# A helical minibinder for a polyhydroxyalkanoic acid system protein

An arginine stands out among the largely hydrophobic residues of this site on the polyhydroxyalkanoic acid system protein from Acidobacteriota. Both helices of the 73-residue starting minibinder hydrogen-bond to it. The structures and binding effects described here come from a structure prediction model, so they are presumably sensible estimates, but none has been measured.

Target sequence: MRITISHDRAKAEVIESVDRSFNEMFQGATGLPVRLVVEKKSWQGSVLSFALTAKMGLLSTPIKGTVEVTDDDLTLEVDLGLLNRLVSEKTAREVIGNRIKGLLK

Starting binder: SQARKARILRRARRSLREKADEAQEANEELEKAIAEGESEAKVRSALHRFMFKMVEFLLVAASNEILMIALEA

Backbone model:
């Protein structure tokens, strides 16, 4: 699954926002019934590589991917493992895009 | 405005928790079907619904990450 979003900020600011958002989502105090275990997180230049395991009940599935930040955009690439078969990349982009638009209203 | 951004993020976090709860409910139904010895077809159906709810949760989580980055910048 690959999603590209434009930005108009400084690249370094976006990199910091990505890093902070990653930490808050997967290490935050809110506690979700889905357990997200971070196996790997590393920056190489402006590319974040990550690997995590999503756990709930009997399901334990690896999720891995990258976030690449450029001067003009940010690209998220995510591999949901076995769950990839349940959603097309086109459908995923539509769901995410429509949800973001709805939240910004 | 910072107040509007905060409200949007709270709505996004609430929505993510709602999707996580839906996935948990589907998981509990799957575990119950297994424990009660339901038919293979019924267990498989519960598993597919649980996996689909997990996909929905993960898509919502991804959109929250993107939204947070966009609003902080």
């Amino acid at each position: 699954m690959r999603i590209t979003i434009s930005h108009d900020r400084a690249k370094a600011e976006v990199i910091e926002s990505v890093d902070r958002s990653f930490n808050e989502m997967f290490q935050g105090a809110t506690g979700l019934p889905v357990r997200l275990v971070v196996e790997k997180k590393s920056w190489q230049g402006s590319v974040l590589s990550f690997a995590l395991t999503a756990k709930m009940g009997l399901l334990s599935t690896p999720i891995k991917g990258t976030v690449e930040v450029t001067d003009d955009d940010l690209t998220l690439e995510v591999d949901l493992g076995l769950l990839n078969r349940l959603v097309s990349e086109k459908t995923a982009r539509e769901v995410i895009g429509n949800r973001i638009k709805g939240l910004l209203k | 405005s910072q107040a509007r951004k905060a409200r949007i993020l709270r709505r996004a976090r609430r929505s993510l928790r709602e999707k996580a709860d839906e996935a948990q409910e589907a998981n509990e139904e799957l575990e119950k079907a297994i424990a009660e010895g339901e038919s293979e077809a019924k267990v498989r159906s519960a598993l597919h619904r649980f996996m689909f709810k997990m996909v929905e949760f993960l898509l919502v989580a991804a959109s929250n990450e993107i939204l947070m980055i966009a609003l902080e910048a």

## Ala62Ile

Binder Ala62, on the second helix, only grazes target Leu76 and Ile96. Under Ala62Ile, predicted affinity rises far above that of the starting design. The isoleucine rests against target Ile96, probably filling hydrophobic space that a methyl group leaves open. This design becomes the current lead.

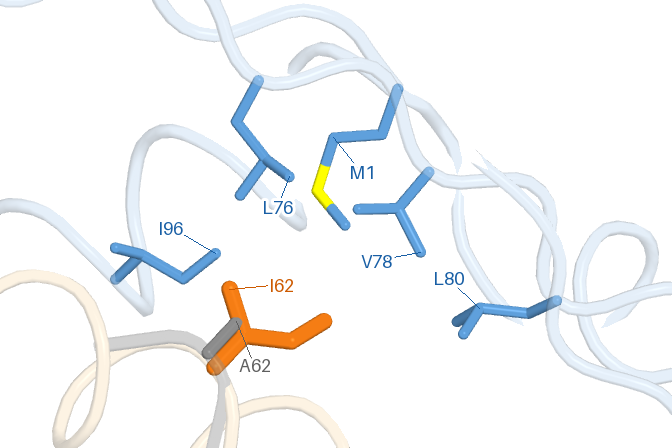
Ala62Ile is shown with the old side chain in gray, the new one in orange, and target residues including Leu76, Val78 and Ile96 in blue. The close-ups each come from a single predicted structure, whose polar contacts are dashed; a bond that most other predictions lack is treated as absent in the text.

## Leu59Lys/Glu72Trp

Binder Leu59 lies against target Met1, Ala92 and Val95, while Glu72, in the binder's tail, hydrogen-bonds to target Ser17 and forms a salt bridge with Arg20. Modelled binding after Leu59Lys/Glu72Trp is far worse than that of the current lead. No reliable arrangement of the complex emerges. Placing lysine's charge among nonpolar groups is a plausible cause, though the tryptophan may contribute.

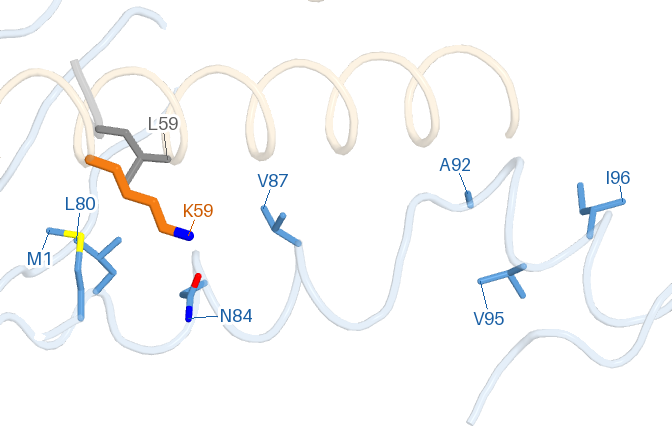
Leu59Lys is shown with target Met1, Ala92, Val95 and Ile96.

## Arg17Met/Ile69Pro

Binder Arg17 touches target Leu32 and hydrogen-bonds to the Gly31 backbone; binder Ile69 meets target Ser17, Val18, Ser21 and Leu74. Adding Arg17Met/Ile69Pro should make binding much weaker. Methionine loses the bond to target Gly31, and proline no longer reaches target Leu74. Proline lacks an amide hydrogen and may also disturb the end of the second helix, but the two effects cannot be separated.

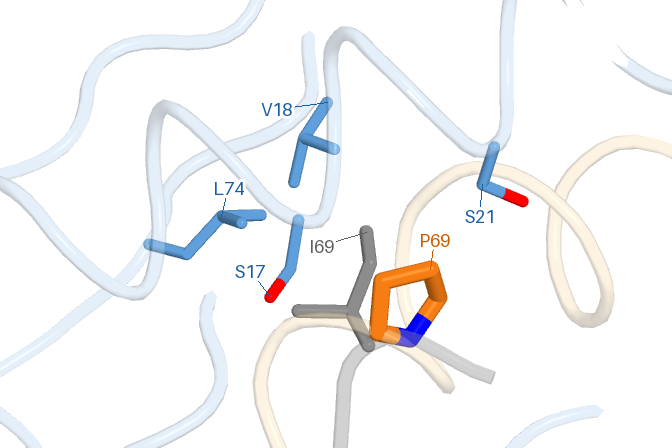
Ile69Pro appears beside target Ser17, Val18, Ser21 and Leu74.

## Ala70Leu/Glu72Ser

Binder Ala70 has no consistent partner, and binder Glu72 engages target Ser17 and Arg20. Under Ala70Leu/Glu72Ser, computed affinity goes up. Leucine reaches target Ile5 and its backbone bonds to target Arg9, while serine gives up the salt bridge and makes only faint contact. Added hydrophobic burial may explain the gain, although neither mutation is tested alone. Both join Ile62 in the current lead.

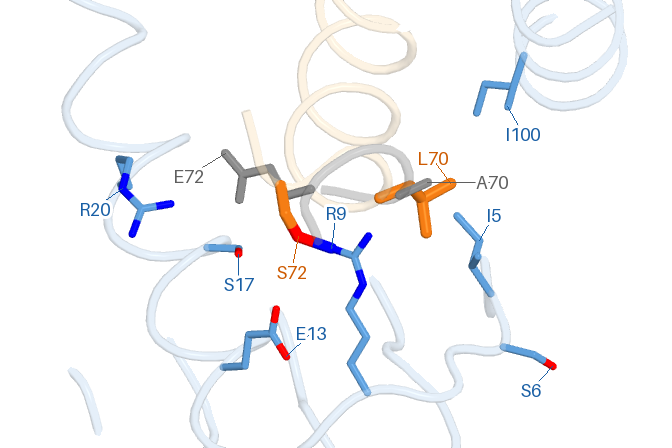
Ala70Leu and Glu72Ser are drawn with target Ile5, Arg9, Ser17 and Arg20.

## Gln24Glu/Met51Gln

Binder Gln24 rests on target Pro33, and binder Met51 on target Leu83 and Leu86. Predicted binding after Gln24Glu/Met51Gln is on par with that of the current lead, which stays unchanged. Both replacements keep the same partners, suggesting that a similar reach is enough here despite the added polarity.

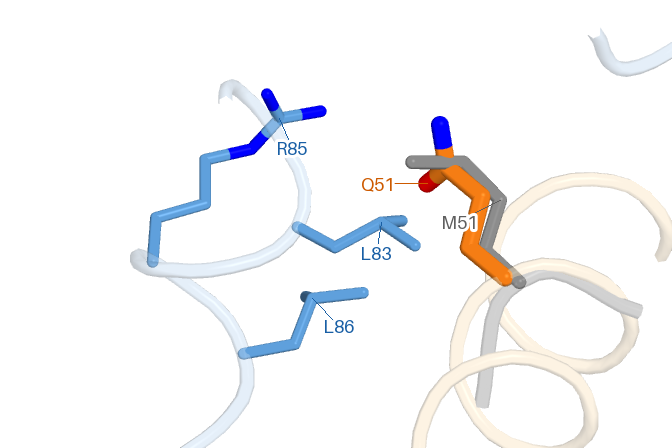
Met51Gln is shown near target Leu83, Arg85 and Leu86.

## Arg4Trp/Glu65Ser

Binder Arg4 hydrogen-bonds to the backbone of target Leu104, while binder Glu65 bonds to target Ser21 and touches Met25. Adding Arg4Trp/Glu65Ser is expected to leave binding about the same. Tryptophan finds no lasting contact, and serine only brushes target Ser21, Met25 and Phe26. Neither lost hydrogen bond seems essential, perhaps because water can replace it. The pair is not kept.

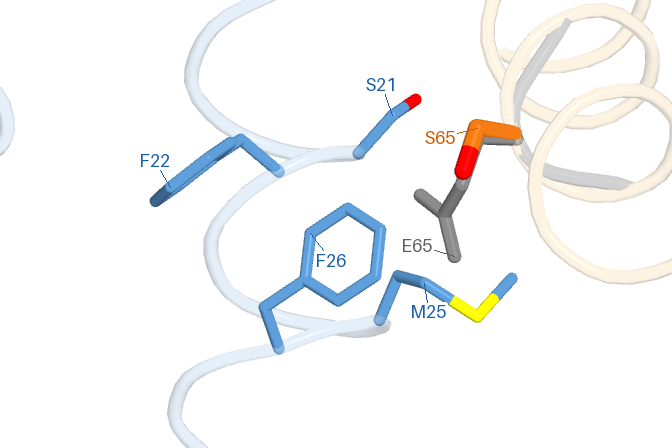
Glu65Ser appears with target Ser21, Phe22, Met25 and Phe26.

## Met54Trp

Binder Met54 sits against target Met56 and Leu59. Under Met54Trp, predicted affinity holds steady. Tryptophan keeps those partners and adds target Val34, Ala54, Lys55 and Thr61, hydrogen-bonding to the last. Binder Asn27 and Leu30, however, lose contact with the target loop at Gly57 and Leu58, which may offset the gain. Methionine stays.

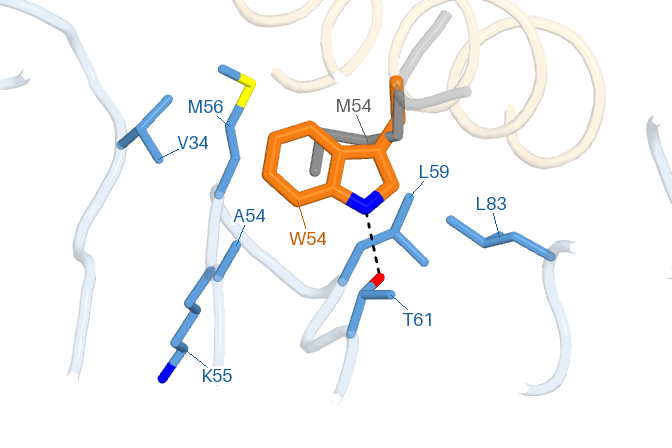
Met54Trp is drawn among target Val34, Met56, Leu59 and Thr61.

## Val55Phe

Binder Val55 contacts target Leu83, Leu86 and Val87. Computed binding after Val55Phe roughly matches that of the current lead. The ring extends to target Leu80, but binder Met51 loses target Leu86, so the extra bulk may simply redistribute the packing. Valine is retained.

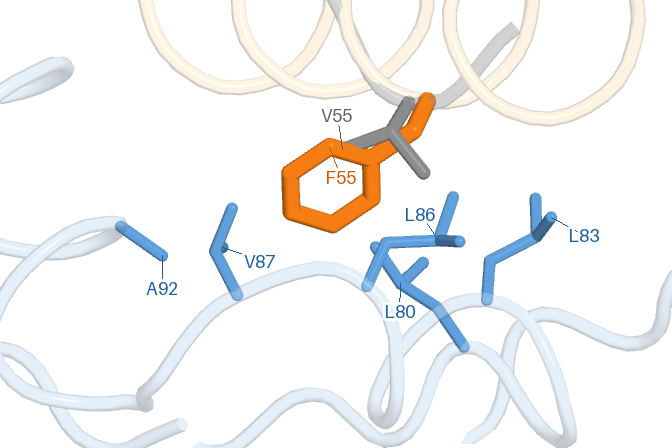
Val55Phe is shown with target Leu80, Leu83, Leu86 and Val87.

## Ala23Leu/Leu59Tyr

Binder Ala23 touches target Met56, and binder Leu59 nestles against target Ala92, Val95 and Ile96. Adding Ala23Leu/Leu59Tyr is predicted to make binding far weaker. The new leucine still meets target Met56, and tyrosine adds target Met1 and Val87, but the binder's first helix loses contacts with target Leu32, Pro33 and Arg99. Either larger side chain could be shifting how the binder sits.

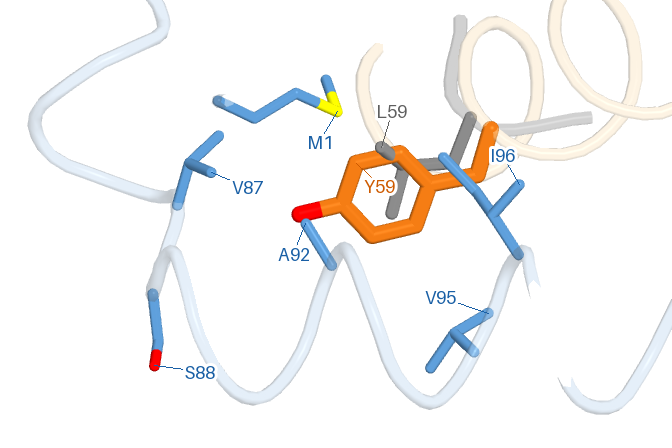
Leu59Tyr appears among target Met1, Val87, Ala92, Val95 and Ile96.

## Glu65Asp

Binder Glu65 hydrogen-bonds to target Ser21 and leans on Met25. Under Glu65Asp, modelled affinity is essentially unchanged. Aspartate keeps both partners, so shortening the side chain while preserving its charge apparently matters little. It is not carried forward.

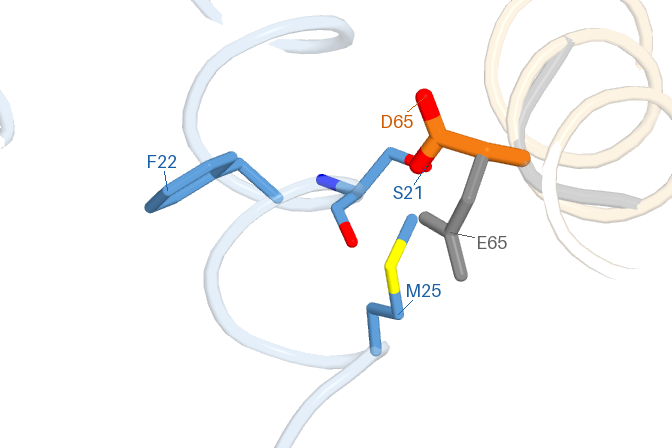
Glu65Asp is drawn beside target Ser21, Phe22 and Met25.

## Ser63Tyr

Binder Ser63 lies against target Arg99. Predicted binding after Ser63Tyr is far worse than that of the current lead. Tyrosine contacts target Ile100 instead, while binder Ala12 loses its backbone hydrogen bond to target Arg99 and binder Arg11 leaves target Leu103. The ring probably needs more room than this target helix allows.

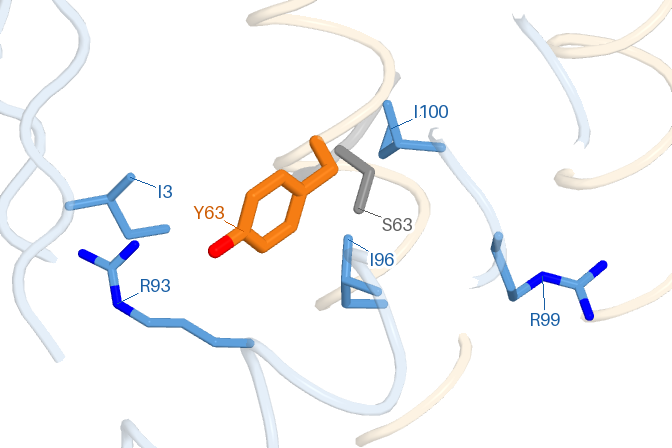
Ser63Tyr is shown with target Ile96, Arg99 and Ile100.

## Ser63Phe

The same binder serine, next to target Arg99, now becomes a ring without a hydroxyl. Adding Ser63Phe is expected to weaken binding greatly. Phenylalanine touches target Ile96, Arg99, Ile100 and Leu103, yet the bond from binder Ala12 to target Arg99 disappears again. Taken together, the two aromatic designs point to bulk as the problem, even when it brings new contacts.

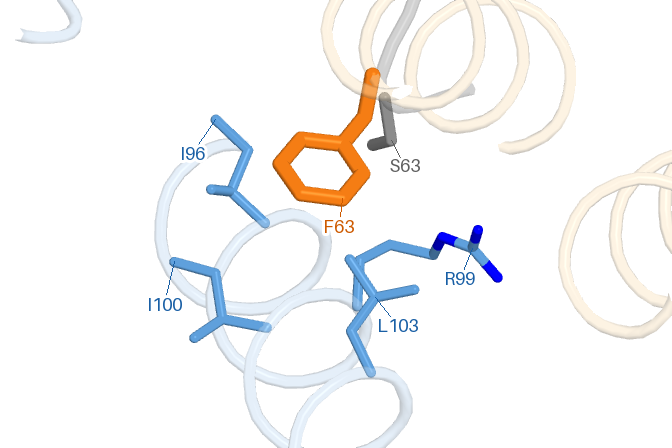
Ser63Phe appears with target Ile96, Arg99, Ile100 and Leu103.

## Ala23Lys/Ile62Tyr

Binder Ala23 meets target Met56, and binder Ile62 meets target Ile96. Under Ala23Lys/Ile62Tyr, computed affinity drops sharply. The binder cannot be placed with confidence, leaving no contacts to interpret. Tyrosine may overfill the space that suits isoleucine, or lysine may be poorly accommodated beside the target methionine.

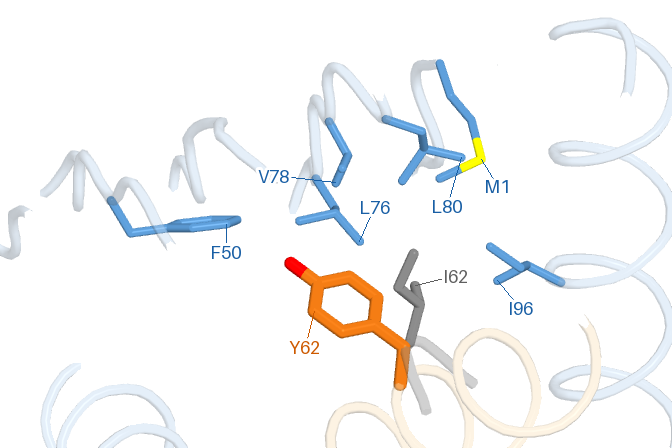
Ile62Tyr is drawn with target Leu76, Val78, Leu80 and Ile96.

## Glu65Phe

Binder Glu65 still has its hydrogen bond to target Ser21 and its contact with Met25. Predicted binding after Glu65Phe is better than that of the current lead. The ring settles against target Ser21, Phe22, Phe26 and Val67. It likely gains by reaching an aromatic, nonpolar patch that glutamate, aspartate and serine leave largely unused. Phe65 joins Ile62, Leu70 and Ser72 in the current lead.

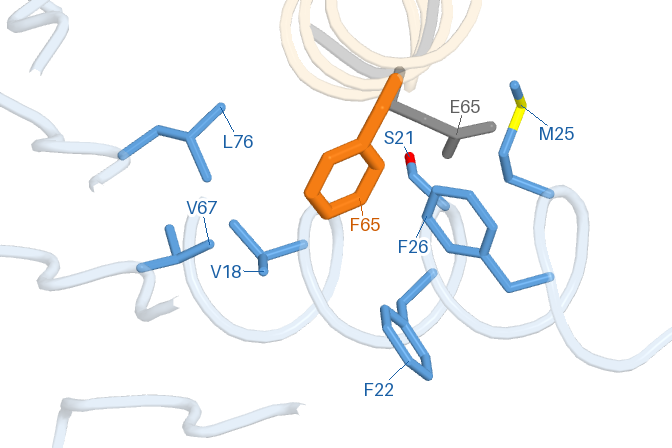
Glu65Phe is shown among target Ser21, Phe22, Phe26 and Val67.

## Arg17Lys

Binder Arg17 now touches only target Leu32. Adding Arg17Lys should make no appreciable difference to modelled binding. Lysine keeps that contact, presumably because either residue offers a long aliphatic stem. Arginine stays.

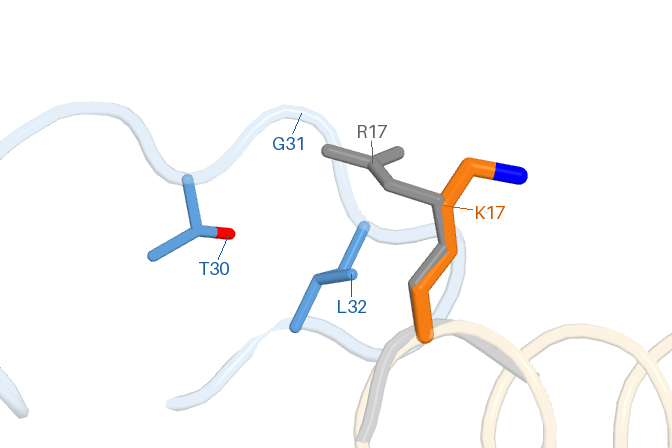
Arg17Lys appears beside target Thr30, Gly31 and Leu32.

## His48Tyr/Ser72His

Binder His48 has no regular target contact, while binder Ser72 hydrogen-bonds to target Arg20 and, through its backbone, to target Arg9. Under His48Tyr/Ser72His, predicted affinity holds steady. Tyrosine remains unengaged. The new histidine keeps the backbone bond, lies against target Arg20 and bonds to target Glu24. Exchanging polar partners in the tail seems to gain little, and neither mutation is kept.

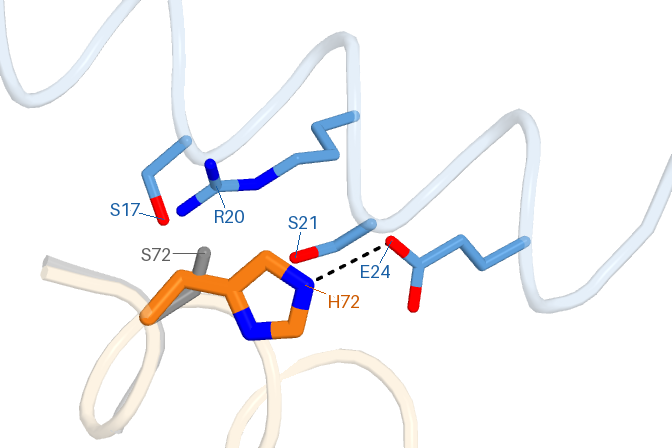
Ser72His is drawn with target Ser17, Arg20, Ser21 and Glu24.

## Glu31Arg

Binder Glu31 only skims target Gly57. Computed binding after Glu31Arg is level with that of the current lead. Arginine finds no stable partner, so the position is probably too peripheral for a charge reversal to matter. Glutamate remains.

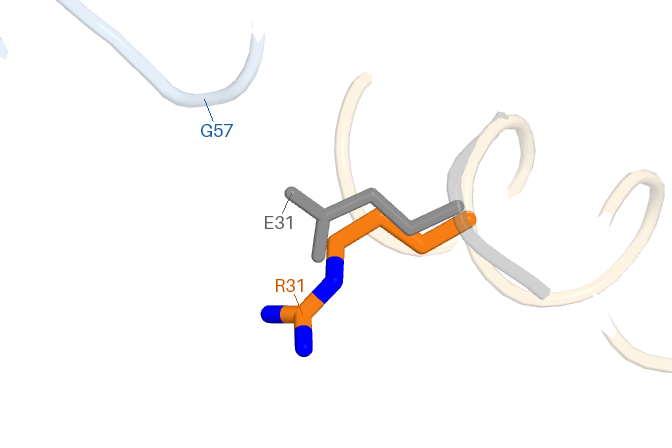
Glu31Arg is shown near target Gly57.

## Phe50Met

Binder Phe50 rests on target Met56 and Leu59. Adding Phe50Met is predicted to leave binding much as it is. Methionine retains only target Leu59, and the loss may be tolerated because other binder residues still cover target Met56. The mutation is not adopted.

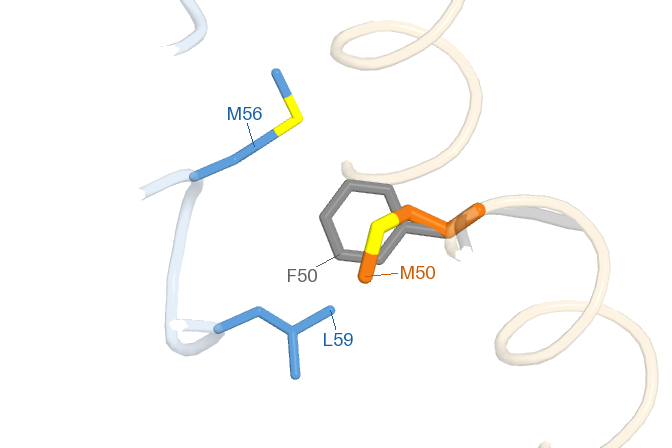
Phe50Met appears with target Met56 and Leu59.

## Ala62Ile/Glu65Phe/Ala70Leu/Glu72Ser

The best design overall carries these four mutations, all near the binder's C-terminus. It is predicted to bind far better than the starting design, and its interface is modelled with confidence.

Final binder: SQARKARILRRARRSLREKADEAQEANEELEKAIAEGESEAKVRSALHRFMFKMVEFLLVAISNFILMILLSA

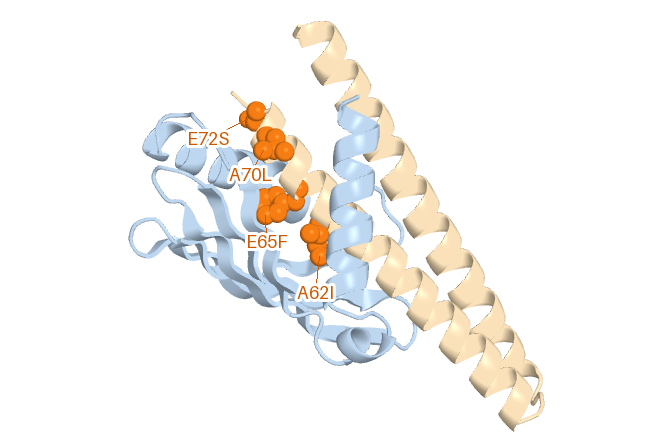
The whole final complex is shown with the target in pale blue, the binder in pale orange, and side chains that differ from the start as orange spheres.

The predictions favor a continuous hydrophobic face on the binder's second helix. Binder Met54, Val55, Phe57, Leu58, Leu59, Ile66 and Leu67 supply much of it. The clearest gains come from a branched aliphatic residue at binder position 62, against target Val78 and Ile96, and an aromatic ring at 65, against target Phe22 and Phe26. Binder Leu70 and Ser72 are favored as a pair, although the leucine has no steady contact in the final model.

Target Arg99 is the polar anchor, hydrogen-bonding to binder Ser15, Ser63, Asn64 and the Ala12 backbone. The predictions favor keeping binder position 63 small and avoiding aromatic rings there. With less certainty, since each was paired with another mutation, they also disfavor lysine or tyrosine at binder position 59, tyrosine at 62, proline at 69 and larger residues at 23. Binder positions 4, 24, 31, 48, 50 and 51 tolerate the replacements tried, as does 17 with lysine, while larger rings at 54 and 55 fit without improving predicted binding.